Mutational analysis of a nanobody against a HicB-like antitoxin

The surface covered by the nanobody was a helical face and its neighbouring loops on a HicB-like antitoxin domain-containing protein from Methylomicrobium. All structures and binding outcomes described here were computed, and none was measured.

Target sequence: MKYVAIIEPTNKGFSAYSPDIPGYIAKGVTEESAKDALKEAISYHIEKLREVGLDIPRSYCRAETIDIAT

Starting nanobody: QVQLQESGGGLVQAGGSLRLSCAASGNTSSILSTGWYRQAPGKEREFVAGIFGLLPYYADSVKGRFTISRDNAKNTVYLQMNSLKPEDTAVYYCAADVRGARGQYWGQGTQVTVSS

Computed backbone of the complex, before any changes:
């Protein structure tokens, strides 16, 4: 199962979130550590949702770059 | 370690409202999600609502009536319960899922009684 991750620089490192699972923001000192923290948190959340009998979030989002003529 | 303290329970008439609080202390930065469960006499404990970061999720029986929210500055999760019914009568427990722990951390519970 795959989710898009968005990684943003911050004052103290990086943040990571998935647009398909809004409301949780992971942090790390590096891009990789922020992404890994997000992966771990989403894995726990999906396990919890299954334990309580709820549907897991669908992966809908795609990320692309777009060129802006300037 | 994480410690959880529930508050806000009490007696309310059907159709009324209550707000429960779950204050967390200890290693709160390790909390991944916080949830509310309830247990009525003679029944198994059941899931009510949870919050993952700021993302809420609800059991079908409470959708539209209950709202879970979080105040990070206070390390507190709230359960706003509206349109209460006698069948909502239970002991409500706060539970936290903590990174790296097996199982959940639990509070001691708060009684909610909805009279008809």
């Amino acid at each position: 199962m795959k989710y898009v991750a968005i990684i943003e620089p911050t004052n103290k490192g990086f943040s990571a979130y998935s647009p398909d699972i809004p409301g949780y923001i992971a942090k790390g000192v590096t891009e990789e550590s922020a992404k890994d923290a997000l992966k771990e948190a989403i894995s726990y959340h999906i396990e919890k949702l299954r334990e309580v009998g709820l549907d897991i979030p669908r992966s809908y989002c795609r990320a692309e770059t777009i060129d802006i003529a300037t | 370690q994480v410690q959880l303290q529930e508050s806000g329970g009490g007696l309310v008439q059907a159709g009324g409202s209550l707000r429960l609080s779950c204050a967390a202390s200890g290693n709160t930065s390790s909390i991944l999600s916080t949830g509310w469960y309830r247990q009525a006499p003679g029944k198994e404990r059941e899931f009510v609502a949870g919050i993952f970061g700021l993302l809420p999720y609800y059991a079908d029986s409470v959708k539209g009536r209950f709202t879970i929210s979080r105040d990070n500055a206070k390390n507190t999760v709230y359960l706003q319960m509206n349109s209460l019914k006698p069948e909502d009568t239970a002991v409500y427990y706060c539970a936290a899922d903590v990174r790296g722990a097996r199982g959940q951390y639990w509070g001691q519970g708060t009684q909610v009684t909805v009279s008809s």

Residues were numbered sequentially along each chain, without an antibody numbering scheme. Initially, binder Leu32 in CDR1 lay against target Ala41 and Tyr44. In CDR2, Phe52 met target Ile21, Tyr24, Ala41 and His45, Leu54 formed a backbone hydrogen bond with target Gly23, Leu55 contacted target Ile21, and Tyr57 covered target His45, Lys48, Leu49 and Leu54. Framework Phe47 reached target Val52 and Leu54. In CDR3, Asp97 paired with target Lys48, and Arg99 rested against target Glu40. Each trial mutated the binder and was compared with the parent sequence, the best design up to that point.

1. L32Y with Y58R was predicted to be very harmful to binding. The larger Tyr32 contacted target Tyr24 and Tyr44, giving up Ala41, while CDR2 position 58 remained peripheral. The binder shifted, and its Phe52 left target Ile21, Tyr24 and Ala41 for Lys48 and Leu49. Added bulk at position 32 may have displaced it. The parent sequence was kept.

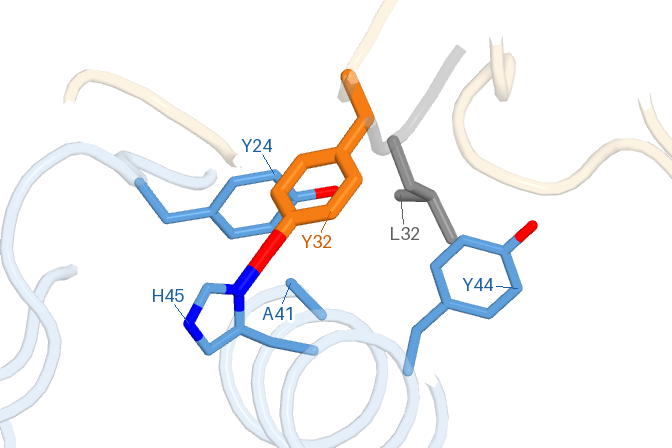
L32Y beside target Tyr24, Ala41, Tyr44 and His45, with the old side chain gray, the new one orange and target residues blue. Throughout, dashed lines are the polar contacts of just the one model drawn; the text follows the consensus of the predictions, so the two can differ.

2. Given L55F and D97G, the binder was expected to bind less well. Phe55 moved from target Ile21 to Pro22, and Gly97, lacking a carboxylate, lost the salt bridge to target Lys48. A new hydrogen bond from the backbone of binder Gly100 to target Glu40 apparently did not compensate, and neither mutation was retained.

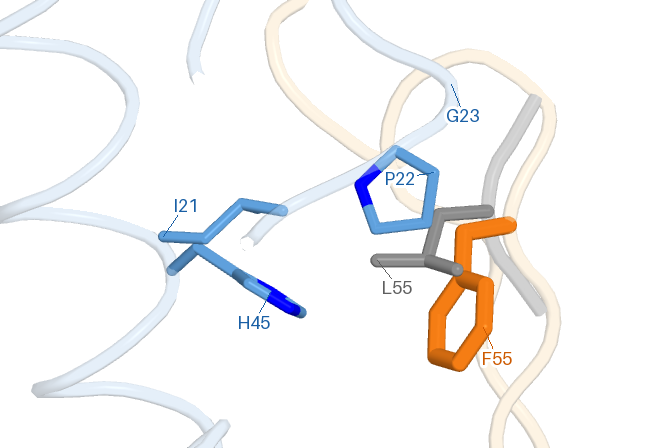
L55F with target Ile21, Pro22, Gly23 and His45.

3. Between the parent sequence and the F52N, L55F variant, the prediction strongly favoured the parent. The variant could not be placed reliably on the target. Replacing the central phenyl ring with a small polar amide plausibly removed important hydrophobic packing, although Phe55 may have contributed.

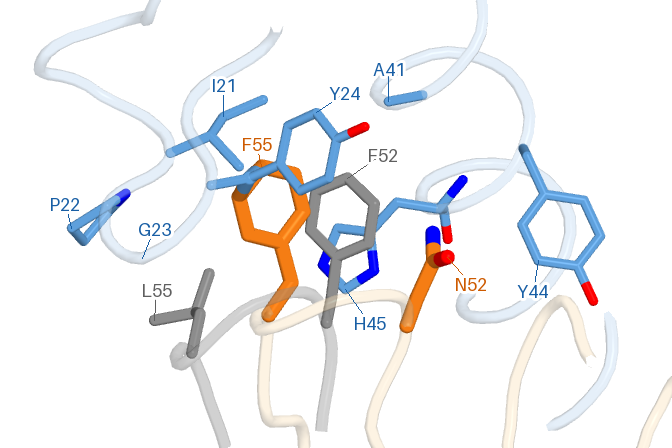
F52N and L55F with target Ile21, Pro22, Gly23, Tyr24, Ala41, Tyr44 and His45.

4. The CDR3 mutant V98L, Q104D was classed as enhancing predicted affinity. Position 98 made no persistent target contact as valine or leucine. Gln104 had only grazed target Lys48, whereas Asp104 formed a salt bridge with it. Charge pairing was a possible explanation, but an indirect effect of Leu98 could not be excluded. This variant became the parent sequence, in which binder Leu32 contacted target Tyr24 and Tyr44, and Arg99 hydrogen-bonded to target Tyr24.

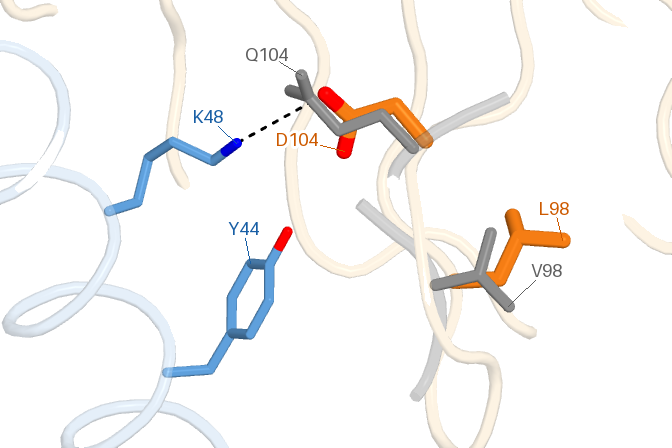
Q104D and V98L with target Tyr44 and Lys48.

5. L32P with L55W was computed to damage binding severely and was discarded. No dependable binding arrangement emerged. Proline may have distorted CDR1 where leucine had met the two target tyrosines, and tryptophan may have been too large for the site at target Ile21.

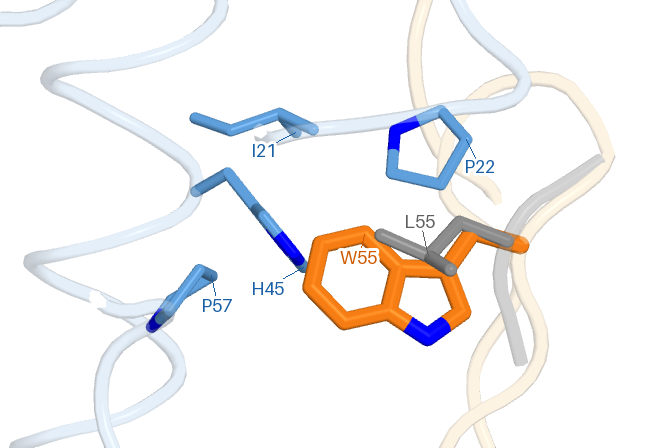
L55W with target Ile21, Pro22, His45 and Pro57.

6. With F52S and G53N, the binder was predicted to bind more weakly. Ser52 hydrogen-bonded to target His45 and touched Tyr44, while Asn53 lay against target Tyr24 and Ala41. The binder shifted, losing its bonds to target Gly23, Tyr24 and Lys48 from Leu54, Arg99 and Asp104, respectively. Small polar groups seemed a poor substitute for the phenyl ring, and the parent sequence stood.

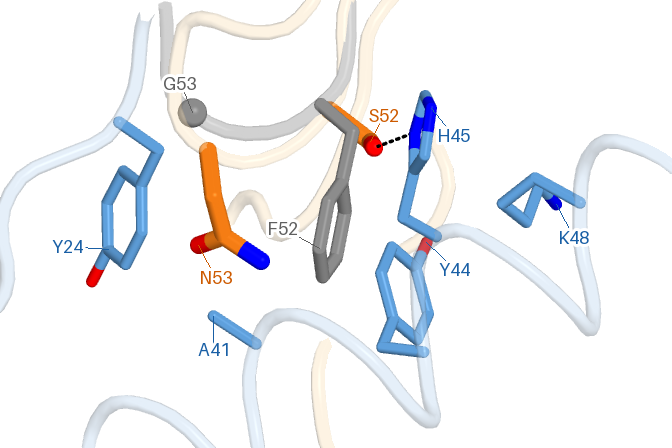
F52S and G53N, with the old binder laid onto the new pose, near target Tyr24, Ala41, Tyr44, His45 and Lys48.

7. Of the parent sequence and the S29D, T34D variant, the better predicted binder was the parent. Neither CDR1 position contacted the target consistently before or after mutation, yet binder Arg99 lost its hydrogen bond to target Tyr24. Direct contacts at the mutated sites did not explain the result.

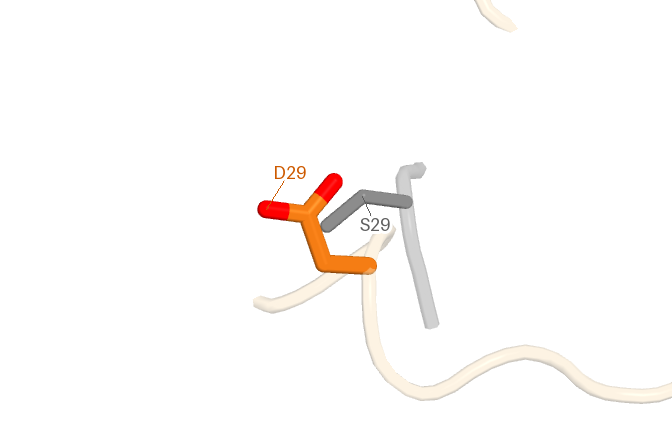
S29D, with no target residue close enough to be drawn.

8. The mutant L54W, L55F was classed as reducing predicted affinity and was set aside. Trp54 preserved the backbone hydrogen bond to target Gly23 but lost the packing against it, and Phe55 again exchanged target Ile21 for Pro22. Despite a new salt bridge between binder Arg102 and target Glu47, paired aromatics appeared to suit this loop less well than leucines.

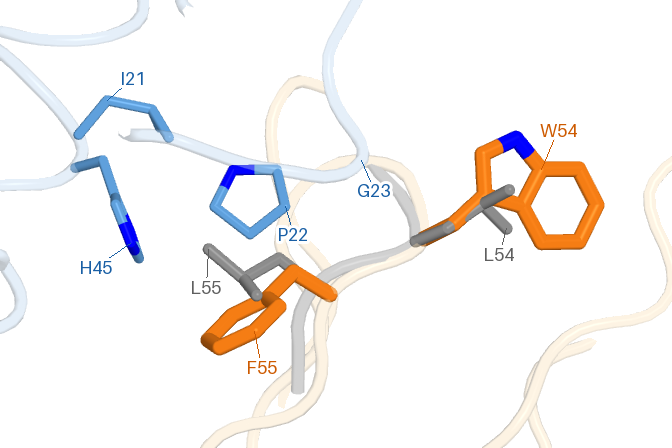
L55F and L54W with target Ile21, Pro22, Gly23 and His45.

9. L32A with L54Y was detrimental to modelled binding and was not adopted. Tyr54 maintained both interactions with target Gly23, but Ala32 lost target Tyr44 and scarcely reached Tyr24. A methyl group was probably too short to supply leucine's hydrophobic contact.

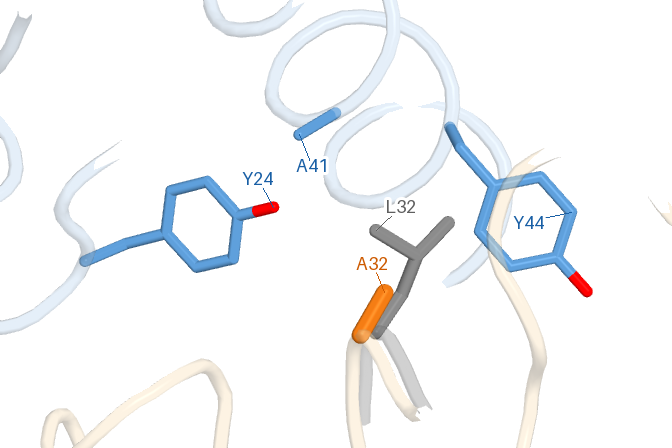
L32A with target Tyr24, Ala41 and Tyr44.

10. Given L32F and F52W, the binder was expected to bind much less well. Phe32 added contact with target Ala41, Trp52 exchanged target Tyr24 for Ile42, and the backbone hydrogen bond of binder Leu54 moved from target Gly23 to Pro22. The larger side chains may have pushed CDR2 out of register, and both were rejected.

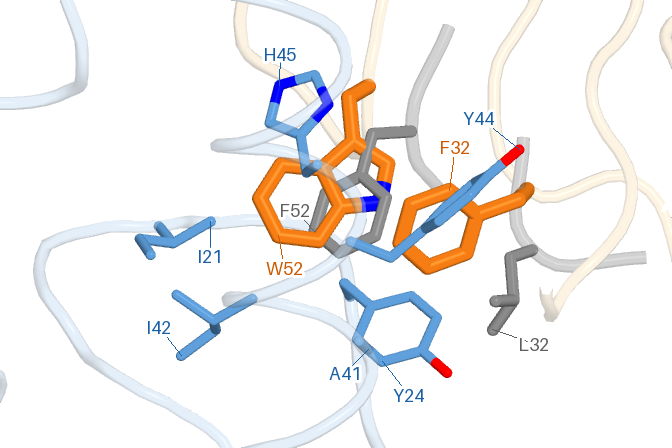
F52W and L32F with target Ile21, Tyr24, Ala41, Ile42, Tyr44 and His45.

11. Between the parent sequence and the G53A, L54R variant, the parent was by far the better predicted binder. Ala53 pressed against target Tyr24, which glycine had only skirted, and Arg54 lost the backbone bond to target Gly23. Binder Arg99 also released target Tyr24. Even a methyl group at position 53 may have crowded the loop, although arginine could equally have been responsible.

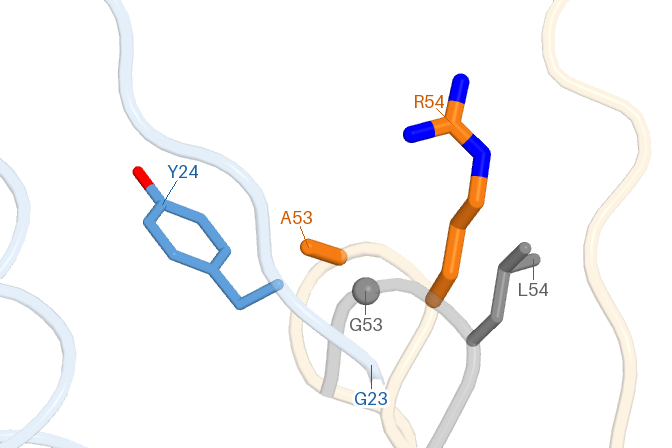
G53A and L54R with target Gly23 and Tyr24.

12. The mutant L54Q, D104S was classed as increasing predicted affinity and became the parent sequence. Gln54 retained the hydrogen bond and packing with target Gly23, while Ser104 gave up the salt bridge to target Lys48. That bridge was therefore dispensable in this setting. The contacts at these positions did not account for the gain, though binder Leu32 now also reached target Ala41.

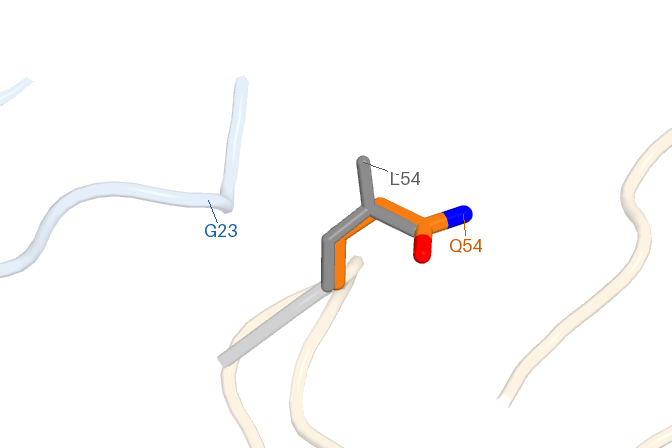
L54Q with target Gly23.

13. L32F with L55G was predicted to impair binding greatly and was dropped. The variant had no trustworthy placement on the target. Glycine removed the side chain that had met target Ile21, and phenylalanine may have overfilled the site at target Tyr24, Ala41 and Tyr44.

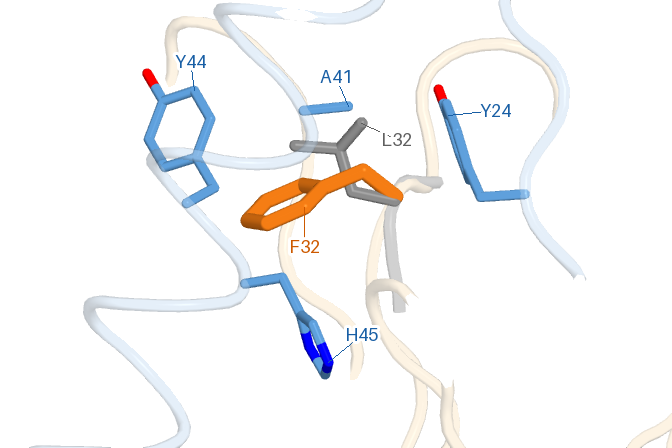
L32F, with the variant laid onto the earlier design's pose, near target Tyr24, Ala41, Tyr44 and His45.

14. With D97Y and R99H, the binder was expected to bind far more weakly. Tyr97 lay against target Lys48 but could not form a salt bridge, and His99 hydrogen-bonded to target Glu40 instead of Tyr24. As in trial 2, removal of Asp97 accompanied a decline, suggesting that its charge mattered. The parent sequence was unchanged.

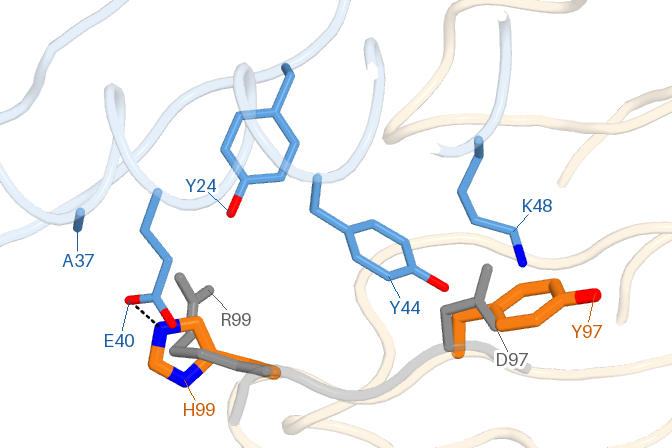
R99H and D97Y with target Tyr24, Ala37, Glu40, Tyr44 and Lys48.

15. Of the parent sequence and the G53H, S104D variant, the parent was strongly preferred in the prediction. His53 settled against target Tyr24, while binder Leu32 lost target Tyr24 and Ala41, and Phe52 lost target Ile21. Asp104 did not recover its salt bridge. A side chain at position 53 again seemed to disturb its neighbours.

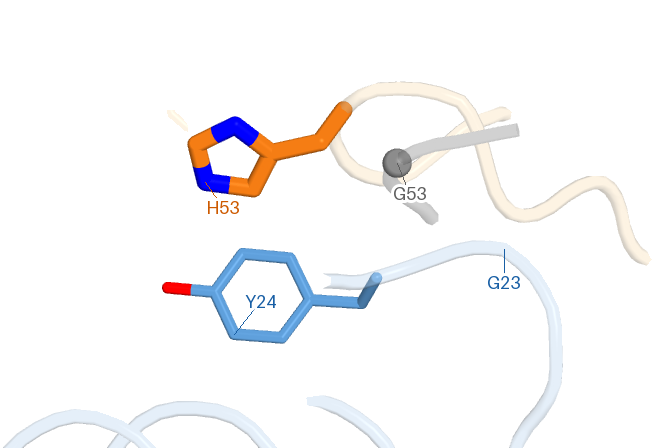
G53H with target Gly23 and Tyr24.

16. The mutant Q54T, S104Y was classed as sharply reducing predicted affinity and was not kept. Thr54 replaced packing against target Gly23 with further hydrogen bonding to its backbone. Tyr104 lay against target Lys48 and hydrogen-bonded to it and to Glu51, but binder Arg99 lost target Tyr24. The added hydrogen bonds may not have repaid these losses.

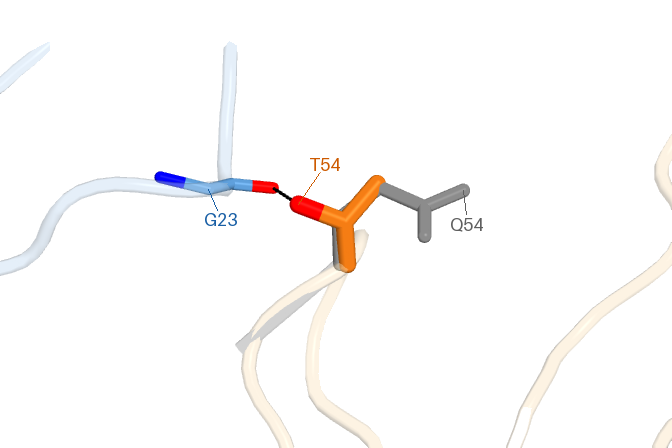
Q54T with target Gly23.

The best design was that of trial 12, which differed from the start by L54Q, V98L and Q104S and was predicted to bind far better. Its confidently modelled interface also included a hydrogen bond from framework Tyr37 to target Lys48.

Final nanobody: QVQLQESGGGLVQAGGSLRLSCAASGNTSSILSTGWYRQAPGKEREFVAGIFGQLPYYADSVKGRFTISRDNAKNTVYLQMNSLKPEDTAVYYCAADLRGARGSYWGQGTQVTVSS

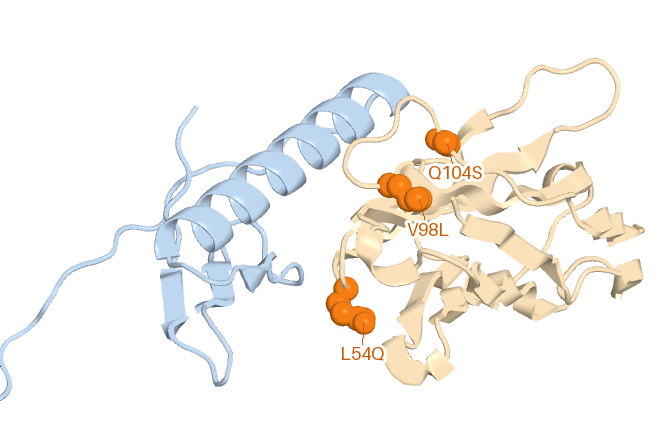
The final complex, with the target pale blue, the binder pale orange and side chains that differ from the start as orange spheres.

Because mutations were made in pairs, preferences at single positions remained inferences. The predictions favoured a closely fitted hydrophobic centre on the binder: Leu32 against target Tyr24, Ala41 and Tyr44, Phe52 against target Ile21, Tyr24, Ala41 and His45, and Leu55 against target Ile21. Every variant with a larger or smaller residue at these positions fared worse, as did those replacing Gly53. Binder Tyr57 and Phe47 extended the aromatic contact towards the target's Leu49, Val52 and Leu54, but were never varied.

Around this centre, the predictions favoured a backbone hydrogen bond from binder position 54 to target Gly23, with glutamine or leucine there, an acidic Asp97 facing target Lys48, and Arg99 reaching target Tyr24. Binder position 104 did not require a charge. They disfavoured added bulk in the centre, the paired aspartates in CDR1, and new polar contacts gained at the expense of existing packing.